Target, a DNA-binding protein from an unclassified Chryseobacterium (possibly a single domain of it): MEYTKLEAQAMLGIGNTSFYKYVKSLNIQMRTQINDKGKVSYIRVEDFERIMHKLGKTKEDLIQNPNYHQP

Starting design, a 76-residue minibinder: GEEEFFDEDYSEEEIELLLFIFEQFIDEYDIDELEGLSEEELEEKFINFFNDDDDDEAIIKKYFKPFLKYLKAKLS

Modelled complex:
């Protein structure tokens, strides 16, 4: 189960600098796919949750975010 | 190596993070597309890439100089 990078960032409320800081520090491998709309990066839900916990957030914190959705 | 793109003002950890981010930016925007942009257009995309929550615009502009050196090396 995966989120797109953009979905993950919107749910966490963080920009690219913070996002890639955690991706690098947590050694997360994202999947990239080329489609009709260009390149799309995906993060595994397990890895999304690792970033969420690094930010000190819980699923309850994210539920107030209108972009959040459960995997 | 990678040190030739950065002045001595950067820590090794900062350099590693920035190089990782430069790679992600290039992957996002296809290098052929970036090659076709003016420096001003490229800087605008670069600032927007970083702009959401982390650093003010002045700090982001500081990173643009090493990015240009990095990009020129990739294109050569």

The site centres on a helical stretch of the target that includes Asn16, Thr17, Ser18, Phe19, Tyr20, Lys21, Val23 and Lys24. The loop residues Ile14 and Gly15 lead into this stretch, and Lys5, in another helix, and Lys39, in a strand, also belong to the site. All structures and binding outcomes described here are computed, not measured in experiments.

Each mutant is built on, and compared with, the best design so far, called the working design. At the outset this is the starting design, which cannot be placed on the target with confidence.

F50M, in helix 3 of the binder, merits attention because it is predicted to improve binding. The complex now takes on a defined arrangement, in which the backbone of Met50 forms a hydrogen bond with target Thr17. Phenylalanine has the same backbone groups, so this bond does not by itself explain the gain. One possibility is that the flexible, unbranched methionine lets the helix settle against the target more readily than a rigid ring does. The mutant becomes the working design.

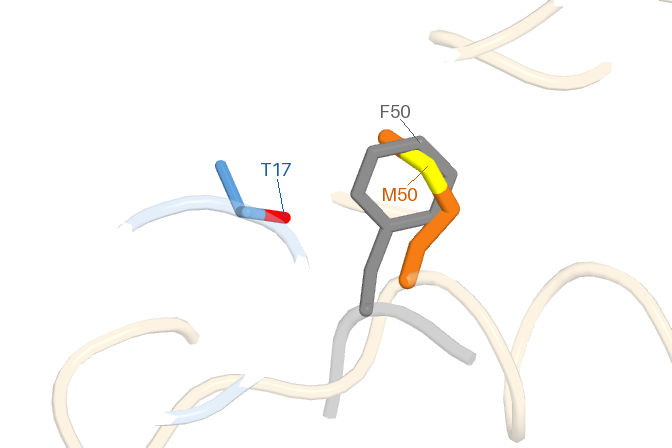
F50M and target Thr17, with the old side chain in gray, the new one in orange and the target in blue, as in all close-ups. The close-ups each come from a single predicted structure, whose polar contacts are dashed; only those that persist from model to model count as bonds in the text.

In the E44A mutant, the modelled association with the target is about as strong as in the working design. Position 44 also lies in helix 3, but neither glutamate nor alanine makes lasting contact with the target. The negative charge here appears dispensable, and removing it brings no benefit. The mutation is not kept.

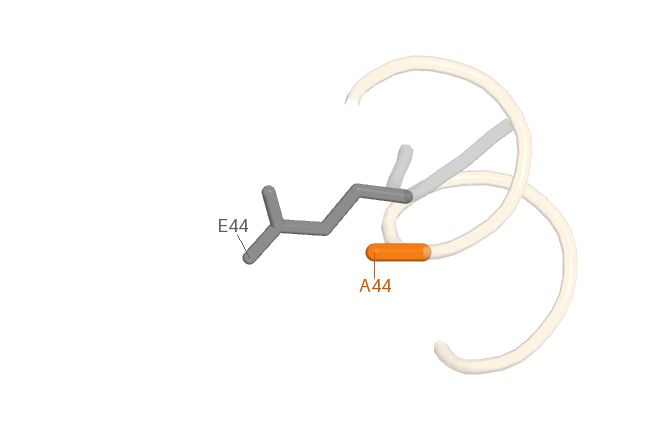
E44A, with no target residue near enough to be drawn.

For D55G, predicted binding is essentially flat. Asp55, in a binder loop, only grazes target Thr17, and glycine loses even that contact. The aspartate side chain therefore seems to contribute little, and the working design is unchanged.

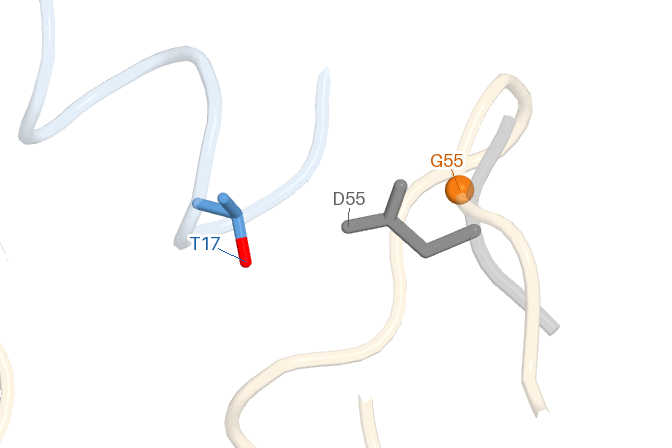
D55G and target Thr17.

The mutant combining L17F, F20R, I21A and D55H falls far short of the working design in predicted binding. The first three positions form a nonpolar patch on binder helix 1: Leu17 rests against target Lys21, Phe20 against target Tyr20, Val23 and Lys24, and Ile21 against target Thr17. Binder Asp55 is only marginally involved. After the mutations, no reliable complex is obtained. Replacing an aromatic ring with a charged group and shortening a neighbouring side chain could well disrupt the patch, but the four effects cannot be separated. None of the mutations is retained.

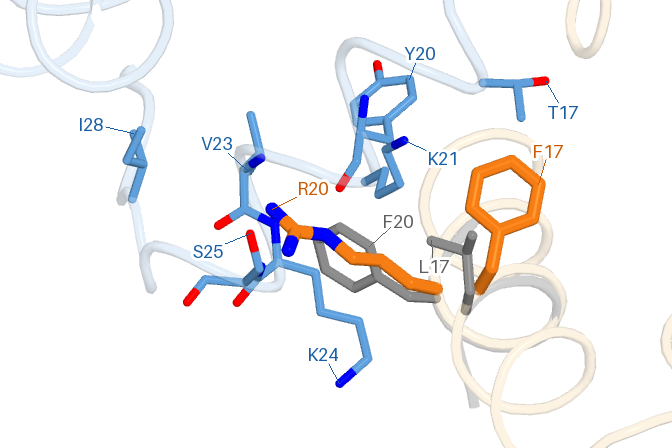
F20R and L17F, laid onto the earlier design's pose, with target Thr17, Tyr20, Lys21, Val23, Lys24, Ser25 and Ile28.

When L17Y is applied, binding is expected to weaken. Binder Leu17 packs against target Lys21, whose methylene chain offers a nonpolar surface below the charged tip. With tyrosine, the position of the binder becomes uncertain. The phenolic hydroxyl may be poorly accommodated, since burying such a group without a hydrogen-bonding partner is costly. Leucine stays.

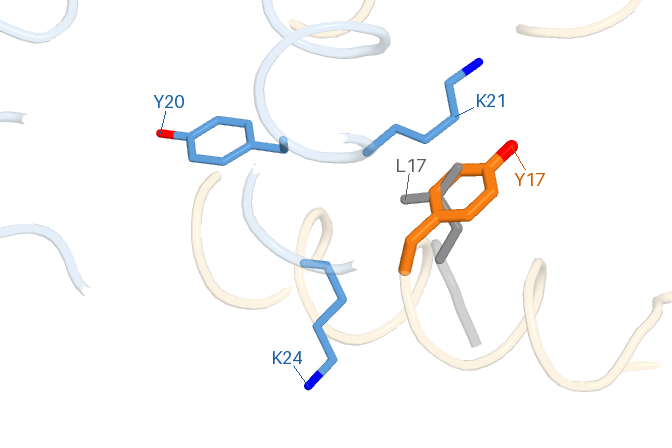
L17Y and target Tyr20, Lys21 and Lys24.

L17F together with D52G is likely to be detrimental to binding, relative to the working design. Besides changing the binder residue that meets target Lys21, this mutant removes a well-connected loop side chain. Binder Asp52 forms hydrogen bonds with the backbone of target Gly15 and Ser18 and with the Ser18 side chain, and it lies against Gly15, Thr17 and Ser18. A carboxylate suits the start of a helix, where backbone amides lack partners, and glycine offers no substitute. The mutant has no well-defined docking arrangement. Loss of Asp52 is a plausible cause, although neither mutation is tested alone, and both are discarded.

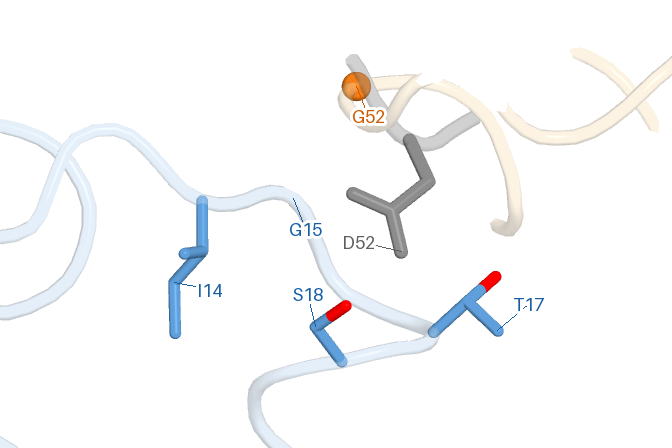
D52G and target Ile14, Gly15, Thr17 and Ser18.

E16W merits attention because it is predicted to impair binding. Glu16, in binder helix 1, makes only glancing contact with target Lys24, yet with tryptophan the binder can no longer be placed reliably. So slight a contact does not account for the result. A bulky indole may simply be a poor fit at the rim of the interface. The working design keeps its glutamate.

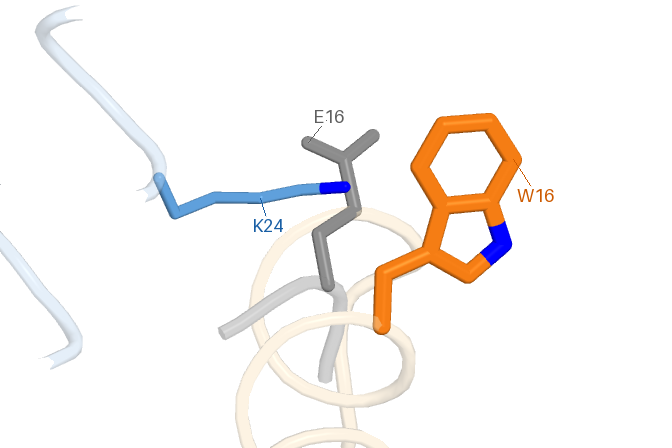
E16W and target Lys24.

In the L17K mutant, the modelled association is weaker than in the working design. The packing of binder Leu17 against target Lys21 gives way to an ill-defined complex. Lysine brings a positive charge close to target Lys21 and Lys24, so repulsion is a reasonable explanation. Taken with L17Y, the result suggests that a polar tip is unwelcome at this position. The mutation is dropped.

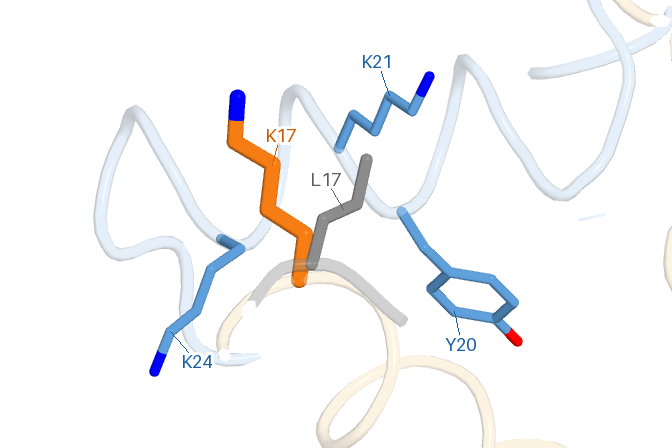
L17K and target Tyr20, Lys21 and Lys24.

For the combination of F49Y, D52N, D53P and D55S, predicted binding is down. In the working design, Phe49 of helix 3 hydrogen-bonds through its backbone to target Asn16 and packs against Asn16 and Tyr20. In the binder loop that follows, Asp52 holds target Gly15 and Ser18, Asp53 skims target Gly13, Ile14 and Gly15, and Asp55 skims target Thr17. The mutant yields no dependable model of the complex. It strips three negative charges from the loop, constrains the backbone with proline and adds a hydroxyl to a packing ring, and any of these could contribute. The set is not carried forward.

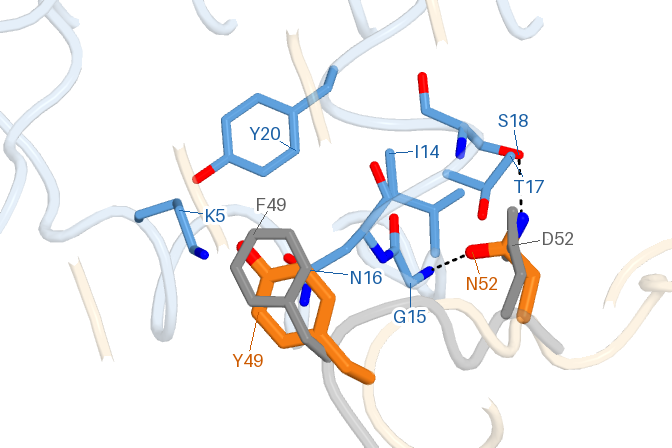
D52N and F49Y with target Lys5, Ile14, Gly15, Asn16, Thr17, Ser18 and Tyr20.

The predicted binding of the E16N mutant roughly matches that of the working design. Asparagine brushes target Lys24 just as glutamate does. A negative charge thus seems unnecessary at binder position 16, and the earlier result with tryptophan more probably reflects its bulk or hydrophobicity than the loss of charge. The working design stays as it is.

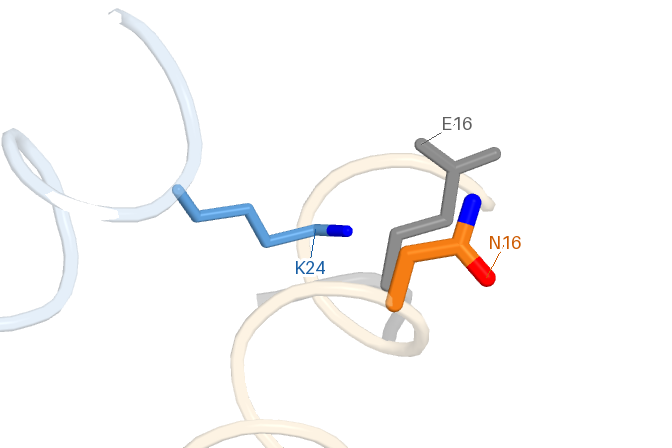
E16N and target Lys24.

When E16D, E23D, Q24K and E33K are applied together, binding is expected to strengthen. Binder Asp16 keeps the faint contact with target Lys24, and binder Lys24 packs against target Tyr20, as Gln24 does before the change. The long aliphatic portion of lysine is a reasonable partner for an aromatic ring. Binder positions 23, in helix 1, and 33, in helix 2, have no persistent contact with the target in either design. The contacts therefore leave the gain unexplained, and no single mutation can be credited. All four enter the working design.

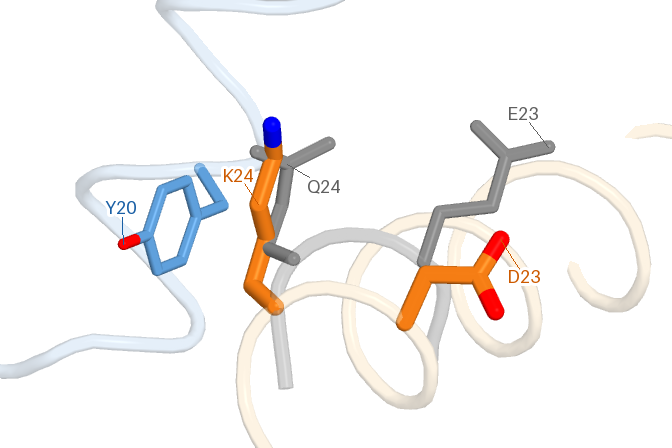
Q24K and E23D with target Tyr20.

F20G is likely to be highly detrimental to binding, relative to the new working design. Binder Phe20 lies against the ring of target Tyr20 and against target Lys24, and without it the binder has no settled position. Glycine removes the entire packing surface and is also a poor helix former, so both the interface and helix 1 may suffer. Phenylalanine is retained.

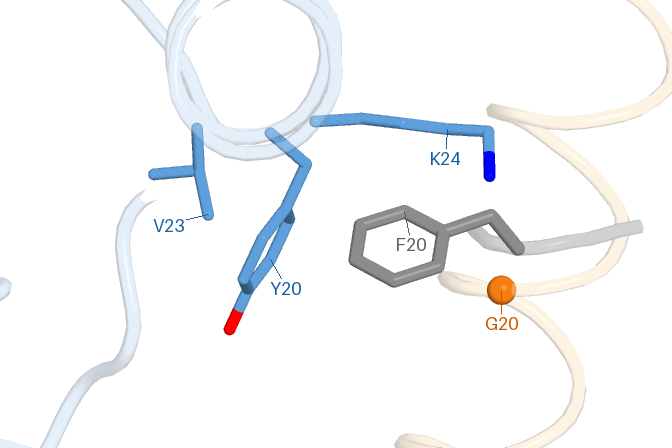
F20G and target Tyr20, Val23 and Lys24.

D55I merits attention because it is predicted to improve binding by a large margin. Where binder Asp55 scarcely reaches target Thr17, Ile55 packs against it. Threonine carries a methyl group as well as a hydroxyl, and a branched hydrocarbon side chain can cover that nonpolar surface. Since D55G has little effect, the gain probably comes from the added packing rather than from removal of the charge. The mutant becomes the working design.

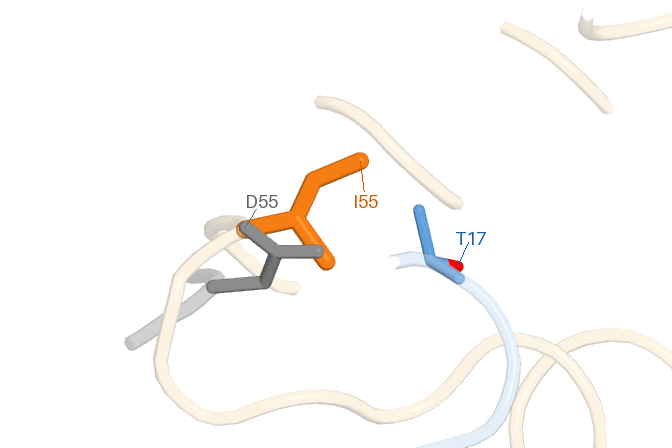
D55I and target Thr17.

In the mutant carrying D16A and L17M, the modelled association is weaker than in the working design. Binder Ala16 stays in marginal contact with target Lys24, and Met17 reaches target Lys24 in addition to Lys21. Elsewhere, however, binder Asp52 no longer packs against target Thr17. The wider reach of methionine may come with a small shift of the binder that costs contact at the loop, though D16A could equally be responsible. Neither mutation is kept.

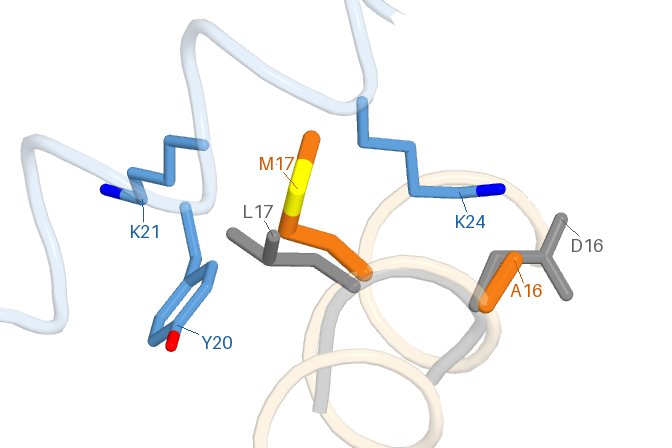
L17M and D16A with target Tyr20, Lys21 and Lys24.

For F49Y with I55M, predicted binding is down. Binder Tyr49 preserves the backbone hydrogen bond and the packing with target Asn16, but loses the contact that Phe49 makes with target Tyr20. Binder Met55 still lies against target Thr17. The lost aromatic contact is the visible difference and may explain the decline, but a poorer fit of methionine at position 55 cannot be excluded. Phe49 and Ile55 remain.

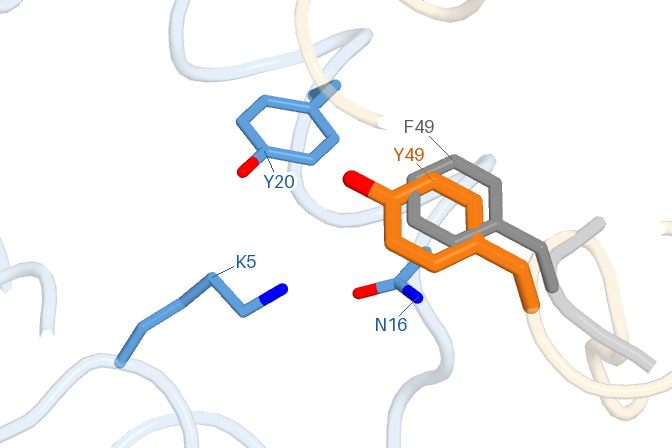
F49Y and target Lys5, Asn16 and Tyr20.

The predicted binding of the I21S mutant is far below that of the working design. Ile21, in binder helix 1, packs against target Thr17, whereas the serine mutant cannot be docked with any certainty. A small polar side chain presumably leaves a gap in the nonpolar patch and may also loosen the binder's own packing. The mutation is discarded.

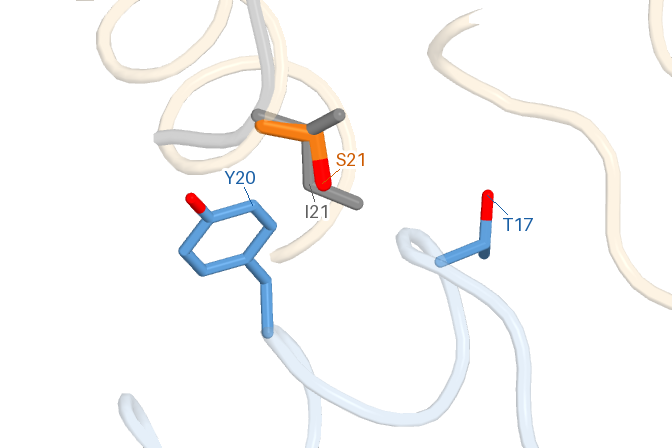
I21S and target Thr17 and Tyr20.

When L17Q, F20A, I21M and I55L are applied together, binding is expected to weaken sharply. All four binder positions are packing sites: Leu17 meets target Lys21, Phe20 meets target Tyr20, Val23 and Lys24, and Ile21 and Ile55 both meet target Thr17. The mutant gives no trustworthy binding geometry. Loss of the Phe20 ring would be consistent with the F20G result, but glutamine also adds polarity to the patch, and the two conservative substitutions cannot be judged in this company. The working design is unchanged.

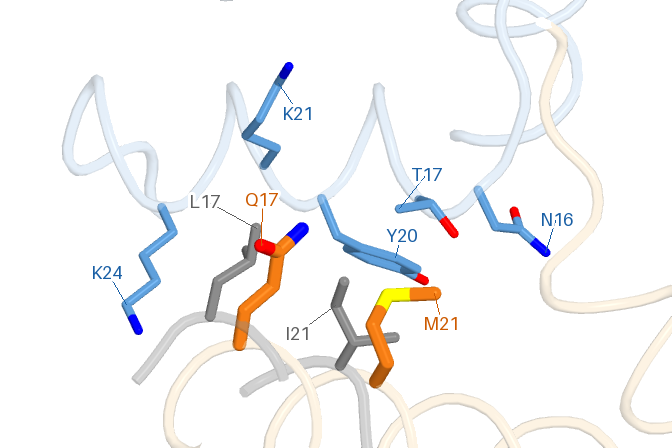
I21M and L17Q with target Asn16, Thr17, Tyr20, Lys21 and Lys24.

M50K is likely to be strongly detrimental to binding, relative to the working design. The backbone of binder Met50 hydrogen-bonds to target Thr17, and with lysine the complex is no longer well determined. Lysine is also long and flexible and could form the same backbone bond, so its charge is the more probable problem. Across the residues tried, position 50 seems to prefer a side chain that is both pliable and nonpolar. Methionine stays.

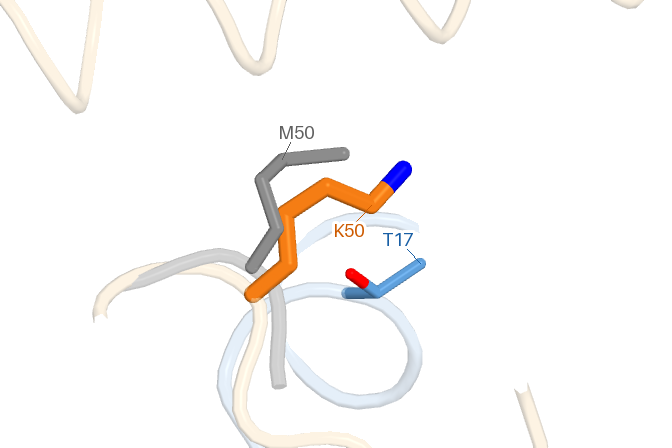
M50K and target Thr17.

L17F with Y29E merits attention because the pair is predicted to improve binding. Binder Leu17 packs only against target Lys21, whereas Phe17 extends across target Thr17, Tyr20 and Lys21. Its neighbours adjust, with binder Phe20 losing contact with target Val23 and binder Ile21 losing contact with target Thr17. Position 29, in helix 1, has no lasting contact with the target as either tyrosine or glutamate. A broad ring without a polar tip plausibly suits this surface, but an indirect effect of Y29E is not ruled out. The earlier, weaker mutants containing L17F have a different background and also remove Phe20 or Asp52, which may mask any benefit. Both mutations are kept.

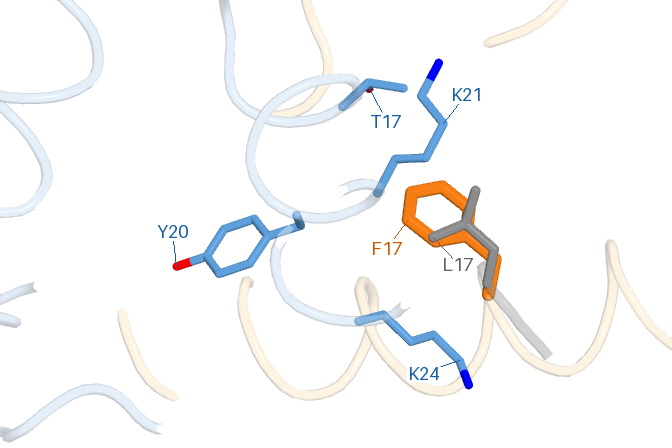
L17F and target Thr17, Tyr20, Lys21 and Lys24.

This last mutant is the best design overall, with a confidently modelled interface and far better predicted binding than the starting design. It carries E16D, L17F, E23D, Q24K, Y29E, E33K, F50M and D55I.

Final design: GEEEFFDEDYSEEEIDFLLFIFDKFIDEEDIDKLEGLSEEELEEKFINFMNDDDIDEAIIKKYFKPFLKYLKAKLS

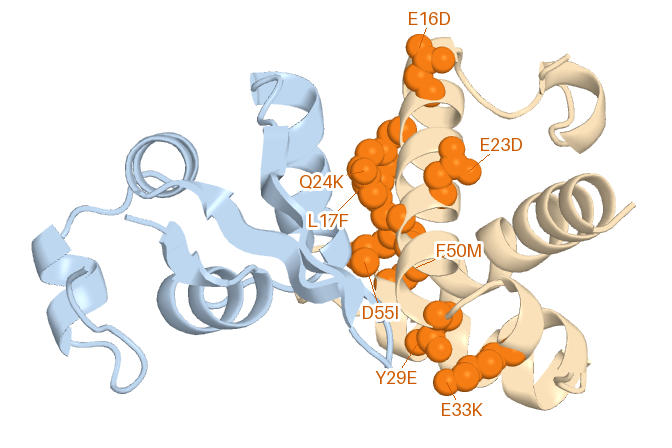
The whole final complex, with the target in pale blue, the binder in pale orange and the side chains that differ from the start as orange spheres.

The predictions favor a binder that covers target Thr17 and Tyr20 with largely nonpolar surface. In binder helix 1, this means phenylalanine at position 20 against target Tyr20 and Lys24, isoleucine at 21 against Tyr20, and a residue without a polar tip at 17, where phenylalanine spans Thr17, Tyr20 and Lys21. Binder Lys24 and Phe49 add further packing around target Tyr20. Near target Thr17, the models prefer flexible, uncharged methionine at binder position 50 and branched, hydrophobic isoleucine at 55.

Polar contacts complete the modelled interface. Binder Asp52 hydrogen-bonds to target Gly15 and Ser18, and the backbones of binder Phe49 and Met50 bond to target Asn16 and Thr17, respectively. Binder Glu28 forms a salt bridge with target Lys5 and a hydrogen bond with Tyr20, although no mutant tests its contribution. Binder position 16 tolerates modest polar side chains, and position 44 accepts alanine as readily as glutamate. The predictions argue against small residues at binder positions 20 and 21, lysine at 17 or 50, tyrosine at 17 and tryptophan at 16. Less firmly, because they are only changed alongside other residues, Phe49 and Asp52 appear best left in place.